Mutations in a minibinder against a Pseudoclavibacter histidine kinase

The starting design is a helical minibinder of 93 residues that rests mainly through its third and fifth helices on a histidine kinase from an unclassified Pseudoclavibacter. No binder described here has been made or assayed; structures and binding effects alike are predictions.

Target sequence: MLDAPQRDSEPLSALEEVLGTAVSEMVSAALEYAPQVDEVLIYFSNENGTRTADVAYVQNGTLLTKDHVEAPDTSSAMKRALLKFIVSQVGRIQASVDSAHPIPTAGRIRYAVATRSVDMDLTPTPELTDYQVSPSDKFQEWLQQVAP

Starting design: MERRERLSKKIKLVEEMEEALEKDDVEKLEKLLEEFRKEFKKGGPDGHAEMLDLTDEEFEVIKEFYKKLNEKNPEIAKKYRYLLKTIVDMMDN

This is the structural model for those sequences.
């Protein structure tokens, strides 16, 4: 990331502040669902006028979907509640943006619990090839890239 | 209750699509699939996320339809993959 003309101490823009808050809320919700994990992986898509999201985890060194992670309650209702909340945070970002600022079309967030570090890879570039590729395809592709 | 009405209409459309698929009525099936797609547009950006409010029974209707569609007419399943697979994967993963 290039910071050439600006120092790190400058105030965050309104978008950066909303984005940081939204990502913090997404991670918090993912950890409420699965409290005993090494990492949280969150994918969202905001493309073709549609928002979607999904989540996966690293637990004891193994990459696991929300269905397979060991967690207190992995019922359909809890999984749906988690995804609805994450999608609502994507909507929060969208609602805060005026027409002068690009919004991410996709986001890939990794949170490492031990170090409390967040790694975000946000892109404004379309990824779904004019409806030929689903958001779930891109999520699975990402998981394959990061799997041990 | 506009969201619940949109969901109920979508499920009714899927039931009609399954009937058309069972009868090999491809023309009607594609017409119903286009109506289904238009119903998602009415939900705006959260059209797919609204499907998370389906009951388990309603979700099984969609899941079974998509399975049968892939078995009986994979060309049409591929054409509507973005719409249908996204719903199933959000709910099943």
């Amino acid at each position: 990331m290039l910071d050439a003309p600006q120092r790190d101490s400058e105030p965050l823009s309104a978008l950066e502040e909303v984005l940081g808050t939204a990502v913090s809320e997404m991670v918090s919700a993912a950890l409420e669902y699965a409290p005993q994990v090494d990492e949280v992986l969150i994918y969202f898509s905001n493309e073709n006028g549609t928002r979607t999201a999904d989540v996966a985890y690293v637990q004891n060194g193994t990459l696991l979907t929300k269905d397979h992670v060991e967690a207190p309650d992995t019922s359909s209702a809890m999984k749906r509640a988690l995804l609805k909340f994450i999608v609502s945070q994507v909507g929060r970002i969208q609602a805060s943006v005026d027409s002068a600022h690009p919004i991410p079309t996709a986001g890939r967030i990794r949170y490492a619990v031990a170090t409390r570090s967040v790694d975000m890879d946000l892109t404004p570039t379309p990824e779904l090839t004019d409806y030929q590729v689903s958001p779930s395809d891109k999520f699975q592709e990402w998981l394959q890239q990061v799997a041990p | 209750m506009e969201r619940r009405e949109r969901l109920s209409k979508k499920i009714k459309l899927v039931e009609e699509m399954e009937e058309a698929l069972e009868k090999d009525d491809v023309e009607k099936l594609e017409k119903l699939l286009e109506e289904f797609r238009k119903e998602f547009k009415k939900g705006g950006p959260d059209g797919h996320a609204e499907m998370l409010d389906l009951t388990d029974e309603e979700f099984e209707v969609i899941k079974e339809f998509y399975k049968k569609l892939n078995e009986k007419n994979p060309e049409i399943a591929k054409k509507y993959r973005y719409l249908l697979k996204t719903i199933v994967d959000m709910m099943d993963n």

The loop before binder helix 3 meets target R51, and the helix itself lies across target T50, T52 and the helical stretch from R80 to V87. Binder helix 4 reaches target S76 and R80, while helix 5 contacts the target segment from L128 to D137. Each mutant is made from, and compared with, the best design so far.

1. D92E lengthens an acidic binder loop residue that only grazes target D67. In a word, the predicted effect is neutral, and the starting design stays. E92 lies marginally against target D67 and K79, probably too peripheral for the extra methylene to matter.

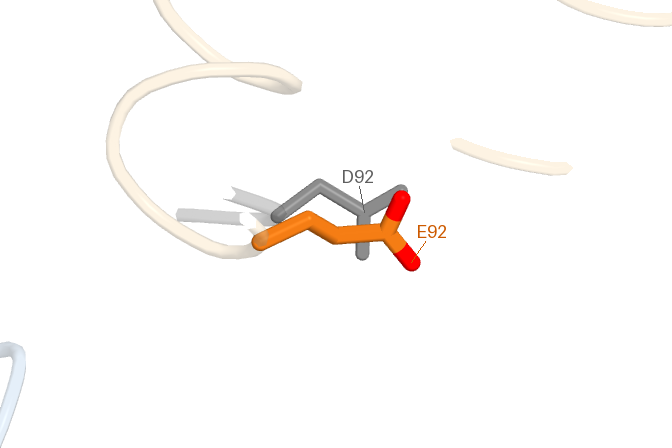
Binder mutation D92E, with the old side chain gray and the new one orange; target residues, blue in close-ups, are too distant to appear here. Here and below, any dashes link polar atoms that lie close in one sampled model; the text counts only contacts that most of the models share.

2. R81W replaces a binder helix 5 arginine that forms a salt bridge with target D137. The mutant is likely to bind about as well as the starting design and is not kept. W81 rests against target Q132, V133 and S134, which may offset the loss of the salt bridge and of hydrogen bonds elsewhere to target S76 and T50.

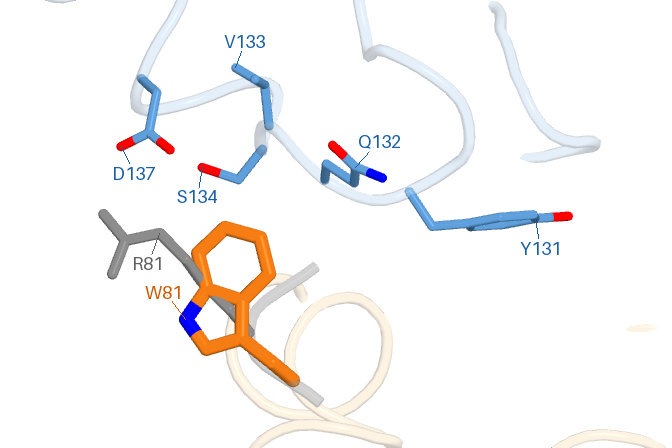
R81W with target Y131, Q132, V133, S134 and D137.

3. D46S removes the binder loop carboxylate that pairs with target R51. As modeled, it appears to impair binding, and it is dropped. No reliable placement emerges for the mutant. Serine may be too small to stand in for aspartate beside the arginine.

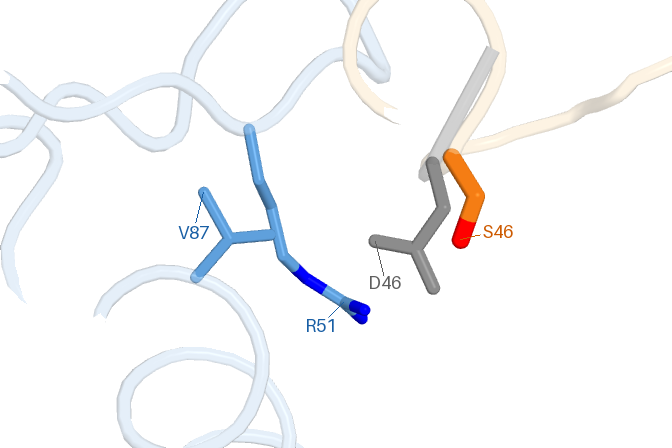
D46S with target R51 and V87.

4. F59Y adds a hydroxyl to a binder helix 4 ring at the fringe of target R80. The prediction is best summed up as neutral, so F59 stays. Tyrosine makes the same faint contact, suggesting that its hydroxyl finds no useful partner.

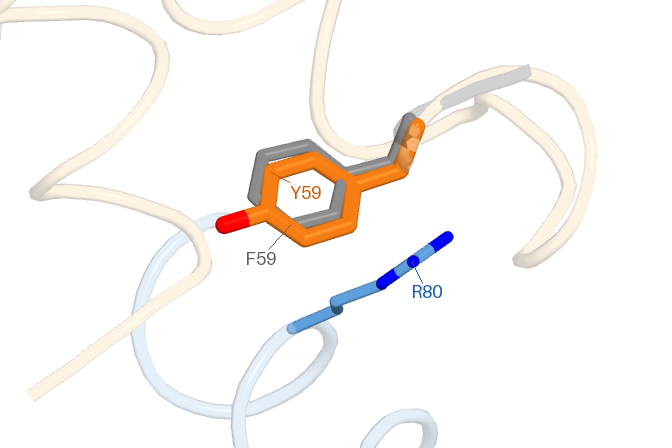
F59Y with target R80.

5. L54V/D89L/M91Y changes three binder residues: L54 hydrogen-bonds through its backbone to target R80, D89 hydrogen-bonds to target S136, and M91 leans on target R80. The mutant is predicted to bind far less avidly and is discarded. Its position on the target is uncertain. Leucine cannot make the aspartate's side-chain hydrogen bond, and tyrosine may crowd target R80, but no single mutation can be blamed.

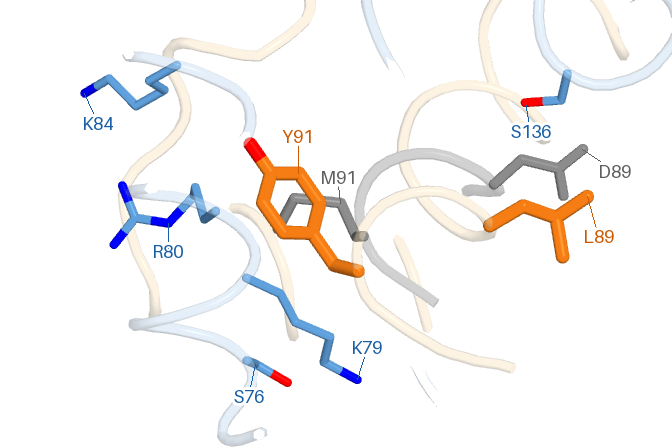
M91Y and D89L with target S76, K79, R80, K84 and S136.

6. H48G removes a binder helix 3 side chain that lies against target T50 and T52. The modeled change appears to weaken binding and is not adopted. The complex is too uncertain to read contacts from. Glycine offers no side chain and also favors flexibility, so it may loosen the start of this helix.

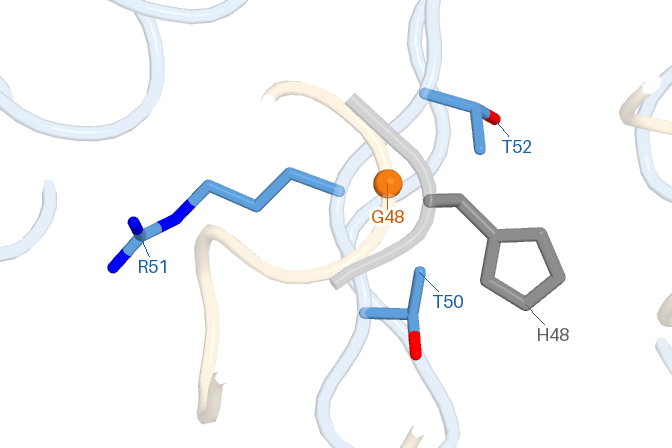
H48G with target T50, R51 and T52.

7. P45F/L54D/D56N alters binder P45, which packs against target R51 and shares a backbone hydrogen bond with it; L54, whose backbone bonds to target R80; and D56, which engages target S76 and R80. In short, the prediction is far worse, and none is kept. No dependable binding arrangement is found. Loss of proline's rigidity, of leucine's nonpolar bulk or of the salt bridge to target R80 could each contribute.

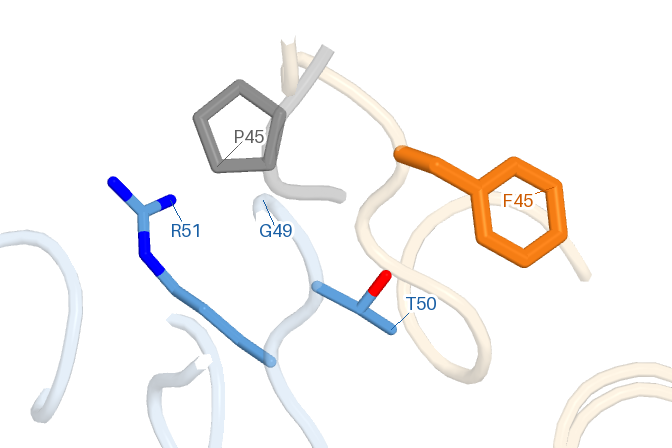
P45F with target G49, T50 and R51.

8. D46A puts a methyl side chain in place of the binder aspartate paired with target R51. This mutant is expected to bind much less avidly than the starting design, which is retained. Its contacts cannot be assigned with confidence. The penalty exceeds that of serine, suggesting that polarity is useful at this loop position.

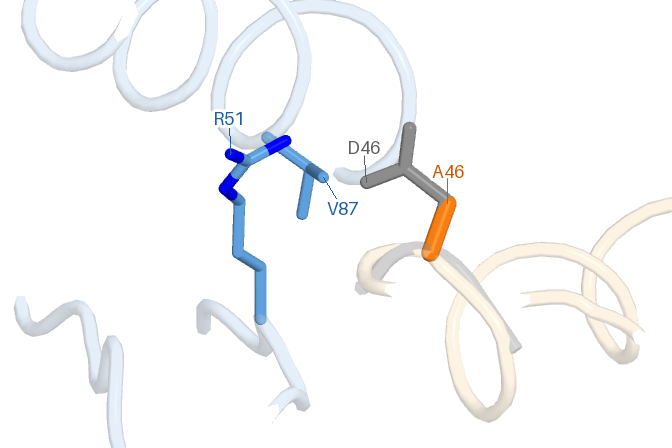
D46A with target R51 and V87.

9. T55V swaps a hydroxyl for a methyl on a binder loop residue that just brushes target R80. In the model, binding appears essentially unaffected, and T55 stays. The similarly shaped valine is just as loosely engaged, so the hydroxyl probably contributes little.

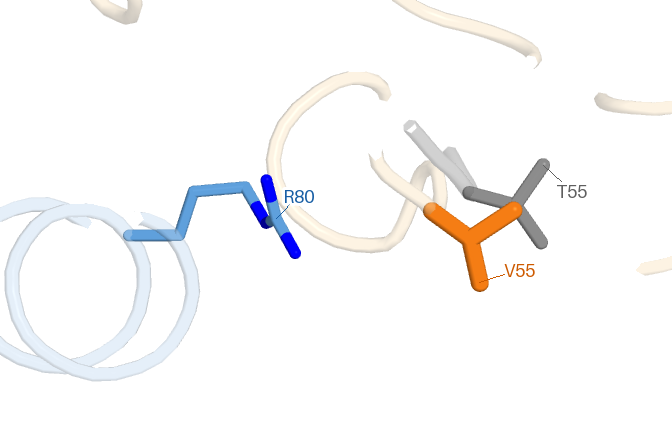
T55V with target R80.

10. H48A trims the binder histidine resting on target T50 and T52. The predicted result, in a word, is better, and H48A is carried forward. A48 only skims target T50, R51 and T52, while binder F40 now packs against target T50 and binder Y82 loses its hydrogen bond there. Unlike glycine, alanine supports a helix, and it may relieve an imperfect fit of the polar imidazole.

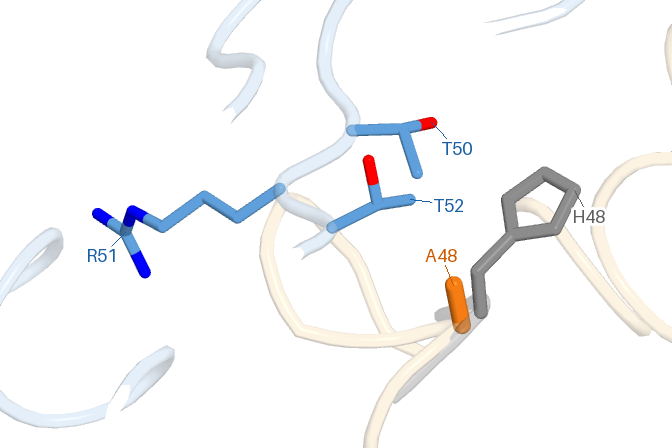
H48A with target T50, R51 and T52.

11. Y82S removes a binder helix 5 tyrosine that, in the H48A design, hydrogen-bonds to target N48 and sits against N48, L128, Y131 and P135. The mutant is likely to bind about as well as the best design so far, so Y82 remains. S82 keeps contact with target Y131 and adds a backbone hydrogen bond to it. Binder K41, R81 and K85 gain contacts with target N48, Q132 and S134, respectively, which may compensate for the ring in this setting.

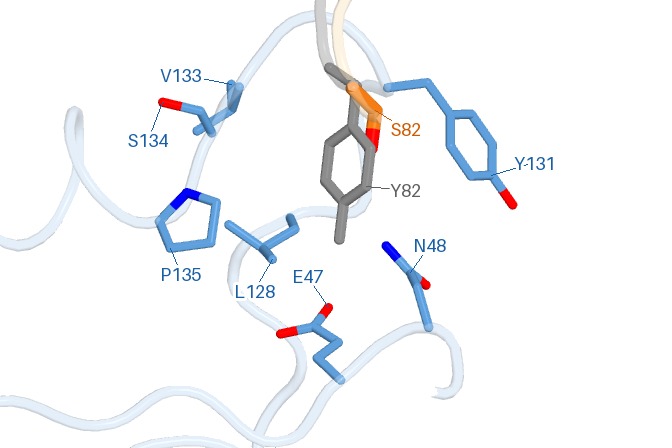
Y82S with target residues including N48, L128, Y131 and P135.

12. P45I replaces the binder loop proline that packs against target R51 and pairs with its backbone. As modeled, it appears to impair binding severely, and it is set aside. The mutant has no well-defined placement. Proline may hold the loop in the shape needed for backbone pairing, which isoleucine's nonpolar bulk would not do.

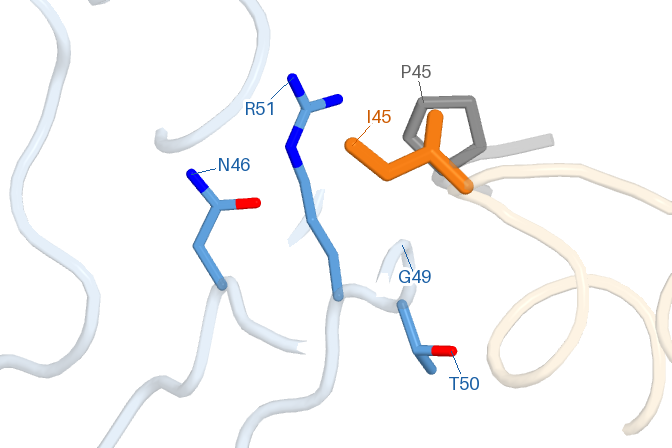
P45I with target N46, G49, T50 and R51.

13. A48Y introduces an aromatic ring where the binder alanine scarcely reaches target T50, R51 and T52. Put briefly, the prediction is far better, and this becomes the best design so far. Y48 packs against target T50 and T52, although binder F40 and P45 lose their packing on target T50 and R51. Histidine touches the same threonines, so the advantage probably lies in how well the larger ring covers them.

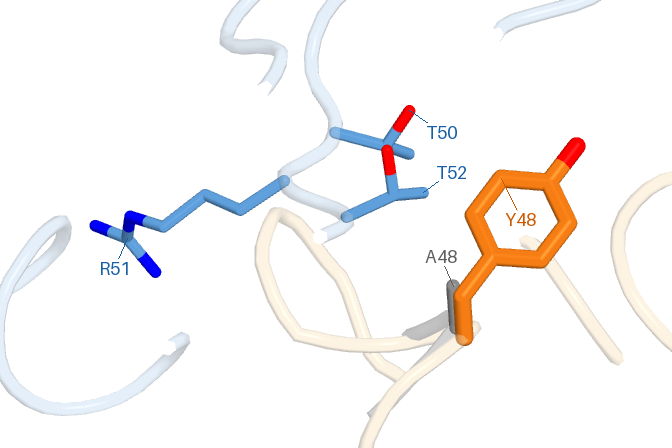
A48Y with target T50, R51 and T52.

14. G44L/L52Y/T55W enlarges three binder residues. Loop residues G44 and T55 lightly touch the target, the first at G49 and T50 and the second at R80, while helix 3 residue L52 nestles among target R80, L83 and K84. The mutant is predicted to bind far less avidly and is not pursued. It yields no trustworthy complex. Crowding against the target helix or loss of a glycine-dependent loop shape is plausible, but the effects cannot be separated.

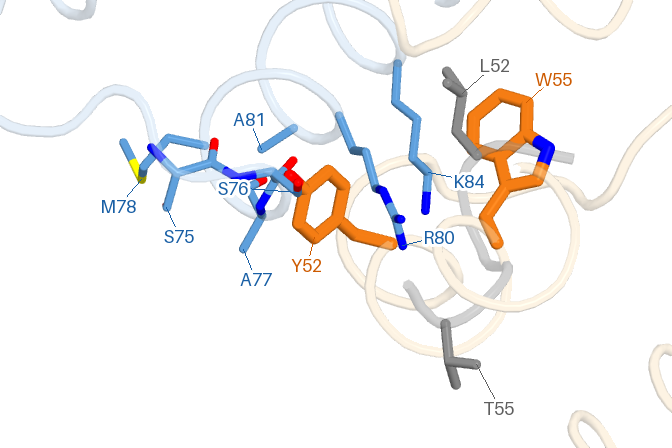
L52Y and T55W, with the mutant laid onto the earlier design's pose, beside target residues including S76, A77, R80 and K84.

15. F40I/D46N/A49I changes binder F40 in helix 2, now at the edge of target T50; D46, the loop partner of target R51; and A49 in helix 3, which contacts target V87. The modeled combination appears to enhance binding, and all three mutations are carried forward. I40 has no stable target contact, and N46 gives up the salt bridge, only grazing target R51 and V87. I49 spreads over target L83, K84 and V87, while binder P45 regains its packing on target R51 and the binder L52 backbone bonds to target R80. Fuller nonpolar contact may explain the gain, with asparagine preserving enough of aspartate's shape and polarity, but none of these mutations is examined alone.

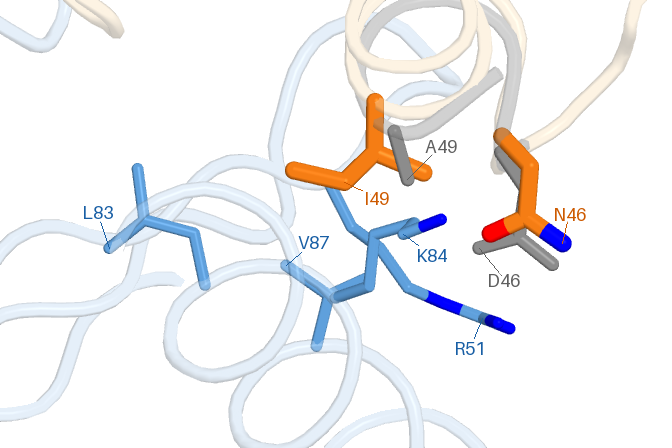
A49I and D46N with target R51, L83, K84 and V87.

16. M90Q places an amide at a binder helix 5 position in slight contact with target K66 and L83. The one-word summary of the prediction is neutral, and M90 stays. Q90 hydrogen-bonds to target K66 through its own backbone, so the new side chain seems to add little.

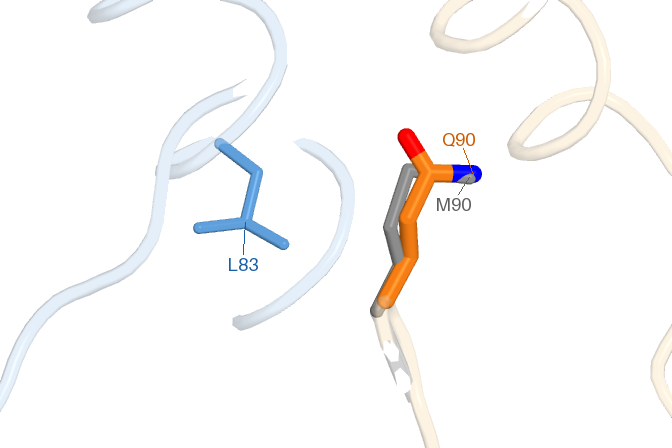
M90Q with target L83.

17. Y48A removes the binder ring that covers target T50 and T52. The mutant is expected to bind far less avidly than the best design so far, and Y48 is retained. Alanine hardly reaches the threonines, and hydrogen bonds from binder D56 and Y82 to target S76 and N48 disappear. New contacts by binder T86 and D89 apparently cannot compensate, which again points to the value of the ring's packing.

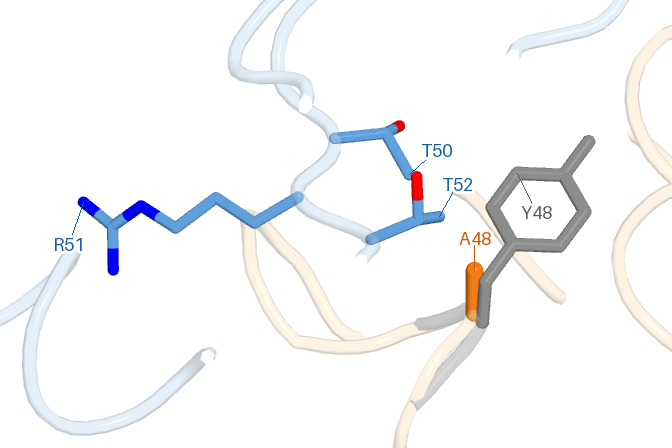
Y48A with target T50, R51 and T52.

18. Y82S is now made where the binder tyrosine hydrogen-bonds to target N48 and contacts target L128, Y131, V133, S134 and P135. Modeled in this background, it appears to impair binding greatly, and Y82 stays. S82 bonds to the backbones of target Y131 and V133, and binder K78 and R81 engage target Q132. However, binder L52, D56 and K85 lose interactions with target L83, S76 and D137, respectively. These wider losses may explain the contrast with mutant 11, suggesting that the need for the ring depends on the rest of the interface.

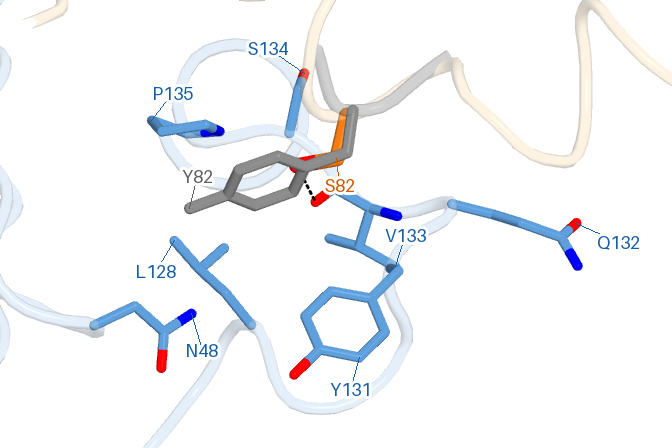
Y82S with target N48, L128, Y131, Q132, V133, S134 and P135.

The best design overall is mutant 15, which carries F40I/D46N/H48Y/A49I relative to the starting design and is predicted to bind far better, with a confidently modeled interface.

Final design: MERRERLSKKIKLVEEMEEALEKDDVEKLEKLLEEFRKEIKKGGPNGYIEMLDLTDEEFEVIKEFYKKLNEKNPEIAKKYRYLLKTIVDMMDN

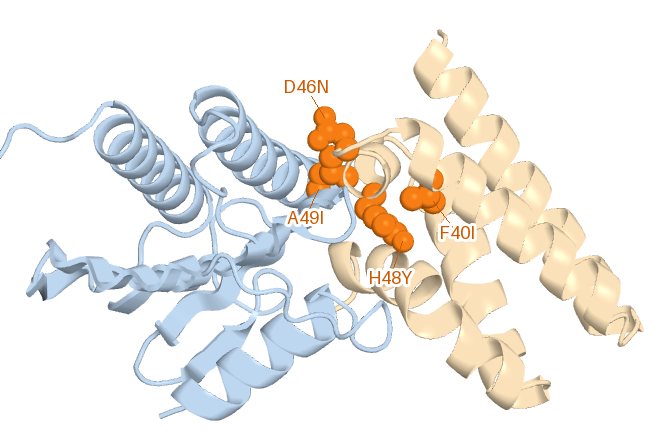
The whole final complex, with the target pale blue, the binder pale orange and the side chains that differ from the start shown as orange spheres.

The predictions favor a binder whose helix 3 covers target T50 and T52 with tyrosine at position 48, the clearest gain from a single mutation. Aliphatic side chains at binder positions 49 and 52 suit the target surface around L83, K84 and V87, although the support for I49 comes from a combined mutant. In the preceding binder loop, they favor proline at 45 and a polar residue of aspartate's size at 46, where a charge is dispensable at least alongside I40 and I49. Tyrosine at binder position 82 spans target N48 and the patch from L128 to P135, and matters greatly in the final background.

Around this core, the modeled interface keeps acidic binder D53 and D56 opposite target K84 and R80, basic binder R81 and K85 opposite target D137, and binder D89 bonded to target S136. The substitutions tried singly at binder positions 55, 59, 81, 90 and 92 offer no clear predicted gain. The predictions disfavor glycine at 48 or a return from tyrosine to alanine there, serine or alanine at 46, and isoleucine at 45. They also disfavor the combined mutants that alter binder L52 or L54 along with other residues facing target R80.